# A Helical Minibinder for a DUF2059 Domain

An arginine stood out from the largely hydrophobic, helical site studied here, offering both a long aliphatic stem to lean against and a charged tip to pair with. It belonged to a DUF2059 domain-containing protein from Gammaproteobacteria, the target of an 80-residue minibinder. Nothing was measured experimentally, and all structures and binding effects were computational predictions.

Target sequence: MKQTLMATVISLLISIPAHAGPDYDYFSHVLQLESRWARLSTKTIENYQLYLEKKGLYKNLTTEAKSGLREEIEALLKSRLTWDKVGERVVATIISACSDETLREFAKAYRNSGTETAVSAASKYLDCATEGVSRTIPIFQMEFKEAAPSLSRIAKKYRSK

Starting binder: NSKRFELVKKFIKNAKKLFERKPKKSSSEDSKEEIKEEIRFLKKLEKKAKKKFESATSSKGIFAKVLDFLFEIAYFFNNF

In silico complex, binder last:
């Protein structure tokens, strides 16, 4: 009776844990994916701003208008790349590239192995992890593409002055 | 340590495979410059990885450096 009631309440309040499971949360934590994603996102947005500048987005604007436009575009792009918005997709993308066996070997070596065993396990993990991380690149491409109408609207606001 | 050296070689091999899969620009001059940038990145990555993996003293340190280099590759790939 107690187990059935607790399972019902959990199901009604928290539907995501079944998808996030212990392996999901564990690997997200040990790989520090939230903080690594935040740093990657910051650098990617900075590079995208340089691209927009080369394309003339900021041409003939006052210093004040240029600063304001840059800030609004940064806020727009950051809002689409928050961990709350994309984090489950990012983690799933990275983990799904690896077999369960490879992930178990990683976890075992990470917790309690000497450096020689860790090097061996890391070498095995590297192949699938490289693929997994590379598959996150389309996430940036999609979010920037979908932000384009809002970006255009923001830019028009600053140029109408 | 030959095992750590083999790990470095594997990083470089994987990075090369990603660049081979990347769509190339149609201009031959843009393609030549892109290839030069990729070679420079790979040489820098190899030098840095050799140094960092030689100094690692724990299993967690090894995995942290693997992750650092994986995201460094992702950063380069996202650079416009």
């Amino acid at each position: 009776m107690k187990q059935t009631l607790m399972a019902t309440v959990i199901s009604l309040l928290i539907s995501i844990p079944a998808h996030a499971g212990p392996d999901y949360d564990y690997f997200s934590h040990v790989l520090q994916l939230e903080s690594r994603w935040a740093r990657l996102s910051t650098k990617t947005i900075e590079n995208y701003q340089l691209y927009l500048e080369k394309k003339g987005l900021y041409k003939n604007l006052t210093t004040e208008a240029k600063s304001g436009l840059r800030e609004e575009i940064e806020a727009l792009l950051k809002s689409r790349l928050t961990w709350d918005k994309v984090g489950e997709r990012v983690v799933a993308t990275i983990i799904s590239a690896c077999s369960d066996e490879t992930l178990r070997e990683f976890a075992k070596a990470y917790r309690n192995s000497g450096t020689e065993t860790a090097v061996s396990a890391a070498s095995k993990y590297l192949d699938c992890a490289t693929e997994g991380v590379s598959r996150t690149i389309p996430i940036f491409q999609m979010e920037f593409k979908e932000a384009a109408p809002s970006l255009s609207r923001i830019a028009k606001k600053y140029r109408s002055k | 340590n030959s095992k750590r050296f083999e790990l470095v070689k594997k990083f470089i091999k994987n990075a090369k495979k990603l660049f081979e899969r990347k769509p190339k620009k149609s201009s031959s001059e843009d393609s030549k410059e892109e290839i030069k940038e990729e070679i420079r990145f790979l040489k820098k990555l190899e030098k840095k990885a050799k140094k960092k993996f030689e100094s690692a003293t724990s299993s967690k340190g090894i995995f942290a450096k693997v992750l650092d280099f994986l995201f460094e590759i992702a950063y380069f790939f996202n650079n416009f």

That arginine was the target's R36, which formed a salt bridge with the binder's D68. The binder laid helix 3 across the site, ran helix 1 along the target's stretch from T115 to S134, and ended in a short tail. Each step mutated the best design so far, termed the parent.

## The contact helices and the tail

With F11L/K60Q/A74T in the first step, predicted binding improved. On helix 3, A74 had touched the target's L40, whereas the branched threonine lay against the target's V133 and I137. The binder's Q60 kept the lysine's contact with target Y110 and added a hydrogen bond to its backbone, while L11 on helix 1 still met target L126. Both helix 3 changes offered plausible gains, but no mutation could be credited alone. The variant became the parent.

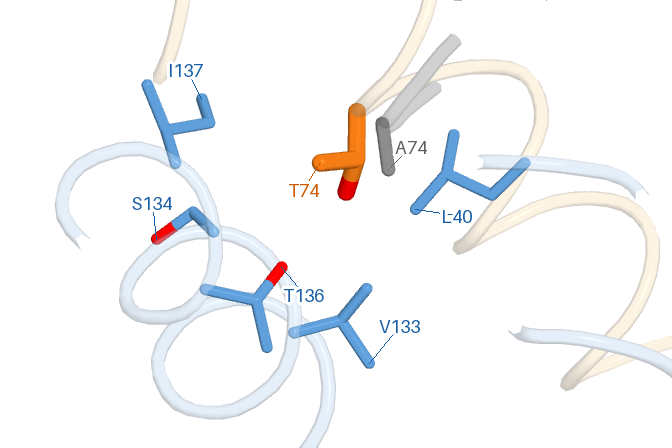
The binder's A74T near target L40, V133 and I137, with the old side chain in gray, the new one in orange and target residues in blue. Each close-up shows one of several predicted models, with close polar atoms joined by dashes; the text follows the consensus of the predictions, so the two can differ.

The binder carrying L67E/N78M/F80Q was predicted to underperform the parent by a wide margin, and no reliable complex could be modelled. In the parent, L67 on helix 3 had lain against the target's L31 and R36. In the tail, N78 had touched target I137, and F80 had nestled among target T44, Y48, Y51 and F144. Making two hydrophobic contact residues polar may have been costly, although the mutations were not separable.

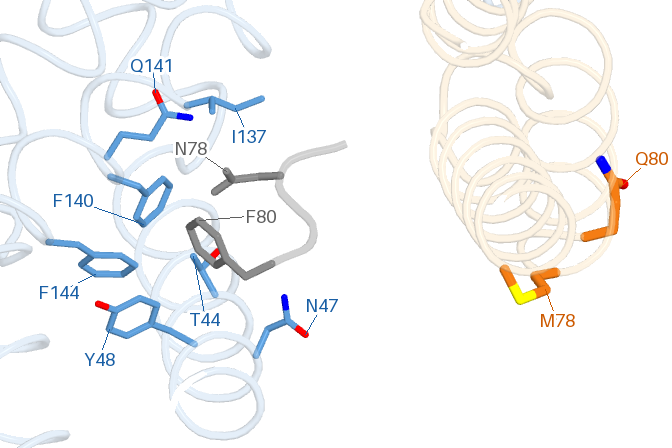
The binder's F80Q and N78M, laid onto the parent's pose, with target T44, Y48, I137, F140 and F144.

F71S, in helix 3, sharply weakened predicted binding and left the binder's placement uncertain. The phenylalanine had occupied a pocket formed by the target's L33, R36, L40, I94 and V133. Serine was presumably too small and too polar for this mostly hydrocarbon lining.

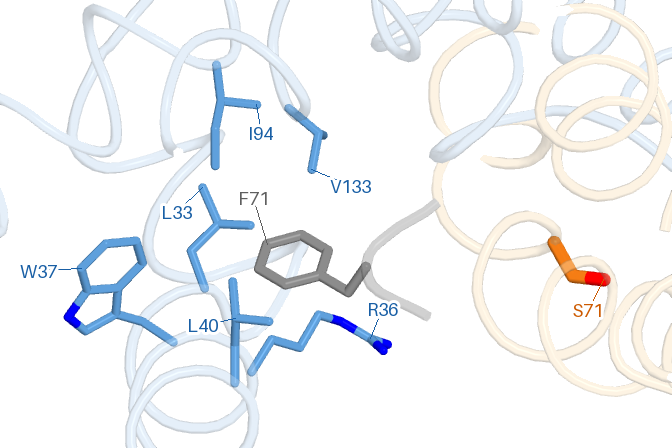
The binder's F71S, laid onto the parent's pose, among target L33, R36, L40, I94 and V133.

With I62F/F71Y, computed binding came out far weaker than for the parent, again without a dependable structure. The binder's I62, early in helix 3, had rested against the target's A118 and V119, where a ring might have been too bulky. The tyrosine brought a hydroxyl to the pocket beside target L40. Either mutation could have been responsible.

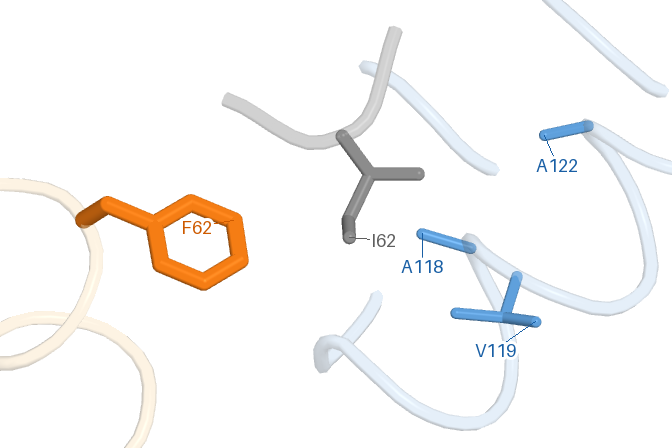
The binder's I62F, laid onto the parent's pose, beside target A118, V119 and A122.

The predicted effect of L11E/L18A/F77W was strongly detrimental, and the complex could not be placed with confidence. On helix 1, L11 and L18 had touched the target's L126 and S134 respectively, while F77 at the end of helix 3 had covered target I137. A charge facing a leucine, a shortened side chain and an enlarged ring were all possible causes.

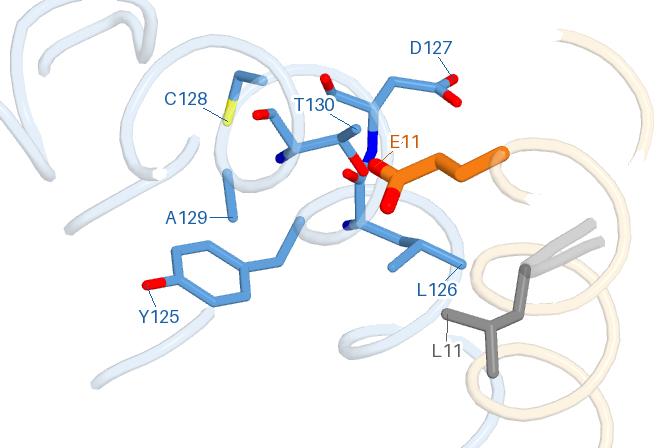
The binder's L11E, laid onto the parent's pose, near target L126, D127 and T130.

## The centre of helix 3 and the tail

With L70M, predicted binding weakened. The binder's leucine had touched the target's L126, A129, T130 and V133, and methionine kept all but V133. The longer, more flexible chain may have fitted this surface less well, and the parent was retained.

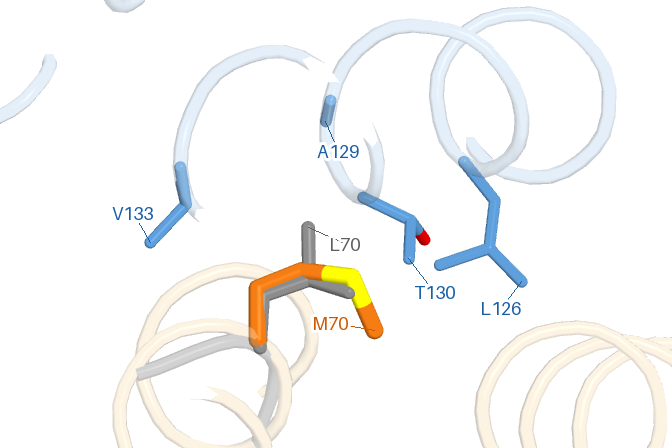
The binder's L70M against target L126, A129, T130 and V133.

The binder carrying F71Y alone fell far short of the parent in predicted binding and yielded no trustworthy model. The added hydroxyl was therefore sufficient for a large loss, and the earlier I62F could not be judged. Together with the serine result, this suggested that the pocket between the target's L33, L40, I94 and V133 favored a fully nonpolar side chain of phenylalanine's size.

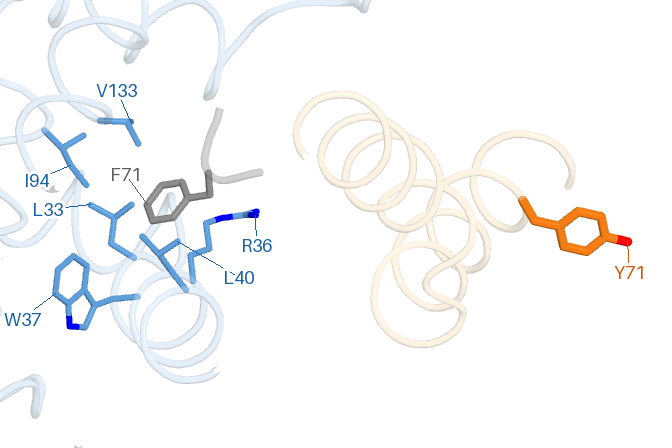
The binder's F71Y, laid onto the parent's pose, among target L33, R36, L40, I94 and V133.

L67E/F80W greatly weakened computed binding, leaving no credible arrangement of the two chains. Glutamate at binder position 67 might have paired with the target's R36, but it also put a charge beside target L31, next to the binder's already acidic D68. Tryptophan may have crowded the space near target Y48 and F144. Both variants containing L67E fared badly, yet both also replaced the binder's F80, so the cause remained open.

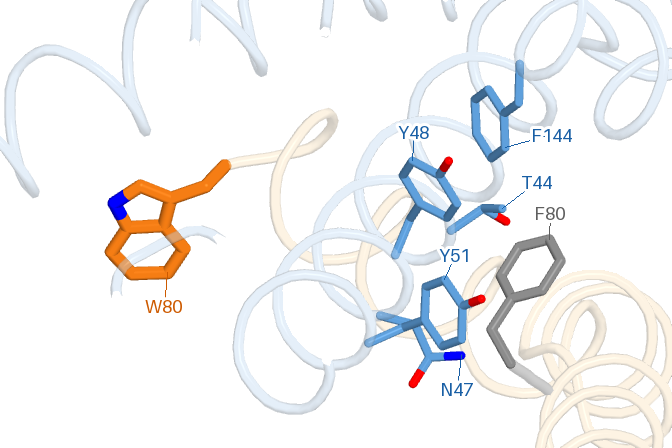
The binder's F80W, laid onto the parent's pose, near target T44, Y48, Y51 and F144.

## The tail and the surface around target Y125

With N78M alone, predicted binding came out stronger than for the parent. The binder's asparagine had touched only target I137, whereas methionine also reached target T44 and F140. A longer, nonpolar chain probably suited this hydrophobic patch better, even though the binder's F80 lost contact with target Y48 and F144. The earlier loss with L67E/N78M/F80Q thus more likely arose from the other mutations. N78M was carried forward.

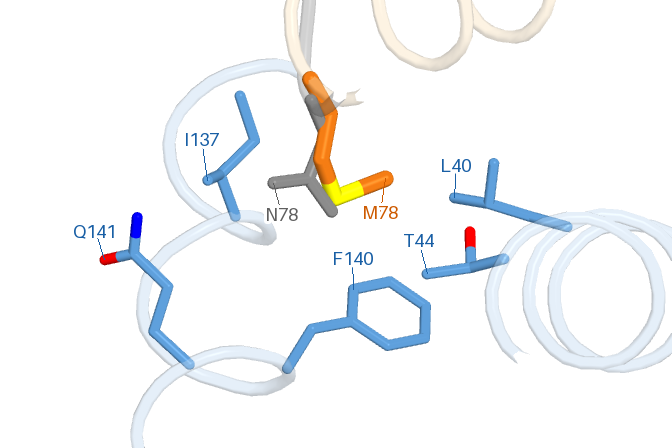
The binder's N78M near target T44, I137 and F140.

The predicted effect of K25E/L67T was favorable. The binder's L67 had touched the target's L31, R36 and Y125. Threonine gave up L31, stayed against R36 and hydrogen-bonded to Y125, while the neighbouring binder residue V66 gained contact with target Y125 and L126. A small, neutral polar group apparently suited the tyrosine. Binder position 25, in a loop, made no lasting contact as either residue, but the charge reversal could still have contributed. Both mutations entered the parent.

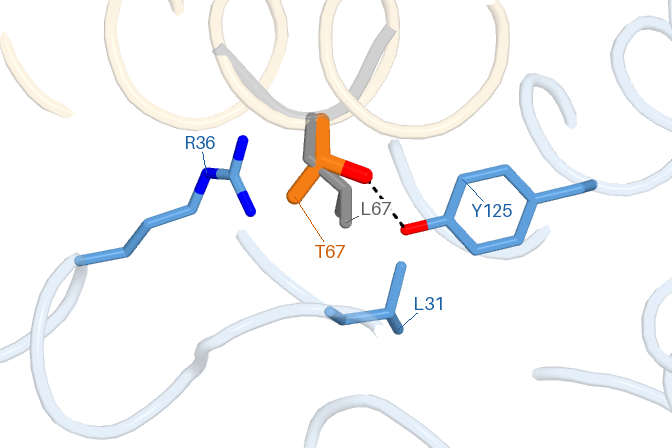
The binder's L67T beside target L31, R36 and Y125.

## Target L126 and the margins of the site

With E34Q/L70A, predicted binding held steady, so the parent was kept. The binder's residue 34, on helix 2, stayed clear of the target. Alanine at binder position 70 lost target L126, kept A129 and T130, and gained V133, while the binder's T74 formed a hydrogen bond to the backbone of target S134. Given the methionine result, this position seemed to accept shortening more readily than lengthening, although the alanine was not tested alone.

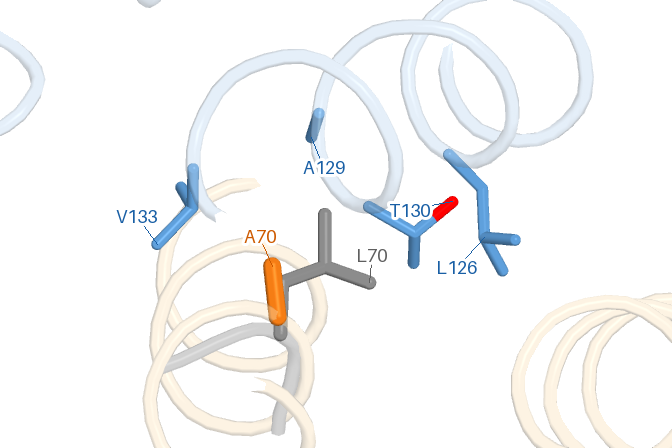
The binder's L70A facing target L126, A129, T130 and V133.

The binder carrying L11W/F77T was predicted to bind far more weakly than the parent. Tryptophan still met the target's L126, as leucine had, but threonine only grazed the target's I137, which phenylalanine had covered. Lost hydrophobic cover was one plausible cause and excess bulk on helix 1 another; the modest contact changes did not fully explain so large a drop.

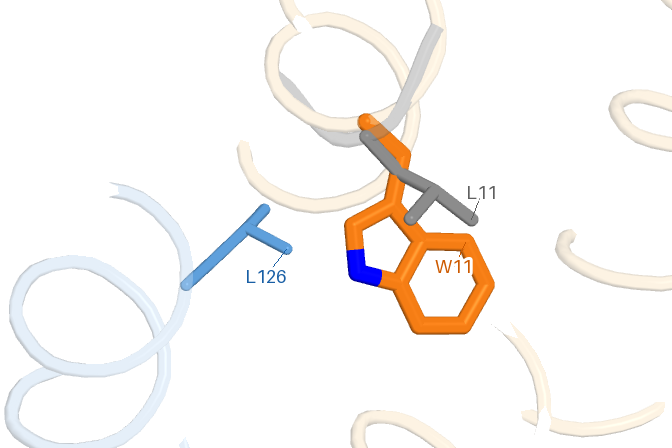
The binder's L11W beside target L126.

V66I, in helix 3, left predicted binding essentially as it was and was not adopted. Isoleucine kept the valine's contacts with the target's Y125 and L126 and extended to A122, while the binder's L70 lost touch with target L126. The extra carbon appeared to redistribute the packing without improving it.

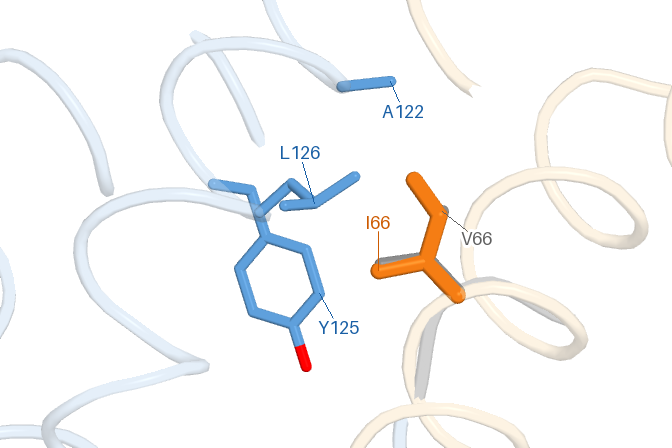
The binder's V66I against target A122, Y125 and L126.

With A64H/V66I, computed binding came out about equal to that of the parent, which was again retained. The binder's A64 had offered only a backbone hydrogen bond to target R36. Histidine kept this, touched target Q32, and hydrogen-bonded to the target's R36, Y110 and V30 backbone. Isoleucine again reached target A122, but the binder's S59 lost its bond to the backbone of target Y110. That loss, or the cost of stripping water from polar groups, may have offset the new bonds.

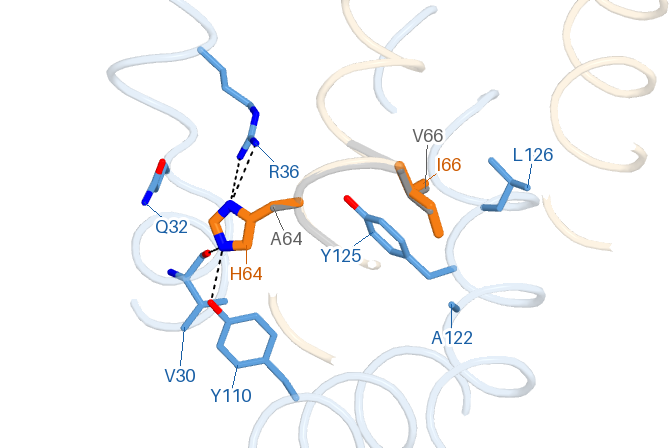
The binder's A64H and V66I with target V30, Q32, R36, Y110, A122, Y125 and L126.

The predicted effect of N79K was neutral, and it was not carried forward. In the binder's tail, asparagine had just brushed the target's Q141, and lysine made similarly faint contact with target N47. The position probably lay too far out for its side chain to matter much.

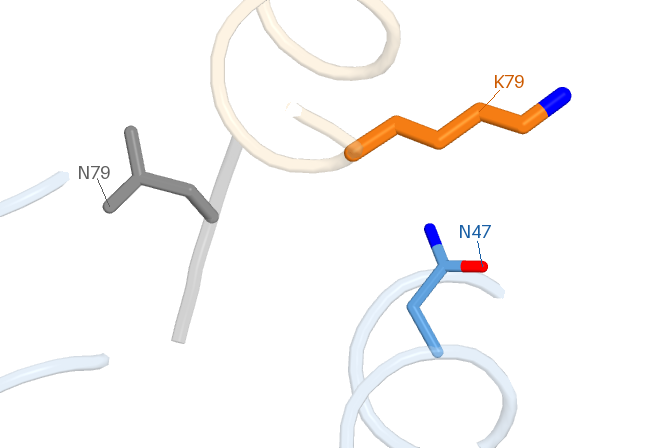
The binder's N79K near target N47, with the parent laid onto the variant's pose.

## The interface as a whole

The best design combined F11L/K25E/K60Q/L67T/A74T/N78M. It was predicted to bind far better than the starting binder, with a confidently modelled interface.

Final binder: NSKRFELVKKLIKNAKKLFERKPKESSSEDSKEEIKEEIRFLKKLEKKAKKKFESATSSQGIFAKVTDFLFEITYFFMNF

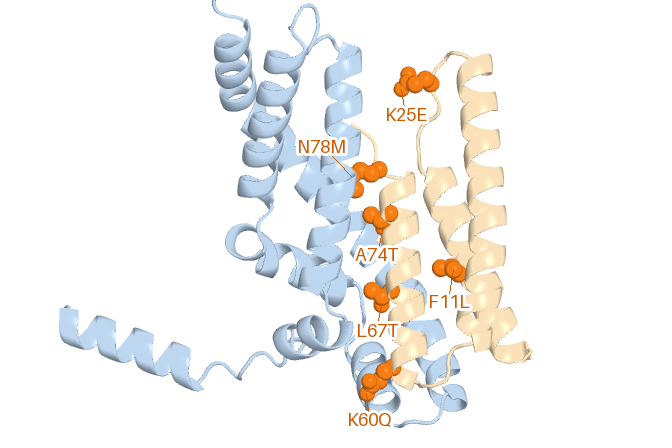
The final complex, with the target in pale blue, the binder in pale orange and the side chains that differ from the start as orange spheres.

The predictions favored a hydrophobic face on helix 3. The clearest preference was for phenylalanine at binder position 71, against the target's L33, R36, L40 and V133. The binder's F63, never varied, sat among target F106, Y110 and Y125. Methionine was favored at binder position 78, by target I137 and F140. Leucine or alanine served at binder position 70, and valine or isoleucine at 66. Threonines at binder positions 67 and 74, facing target Y125 and I137 respectively, and Q60 beside target Y110 were supported only in combination with other mutations.

Salt bridges bordered this core, joining the binder's D68, K10 and R21 to the target's R36, D127 and E131 respectively, although none was tested by mutation. Extra hydrogen bonds at binder position 64 and a charge at 79 brought no predicted gain.

The predictions argued against serine or tyrosine at binder position 71 and methionine at 70. Less directly, because the evidence came from combined mutations, they argued against glutamate at 67, glutamate or tryptophan at 11, and replacing the binder's phenylalanines at 77 and 80.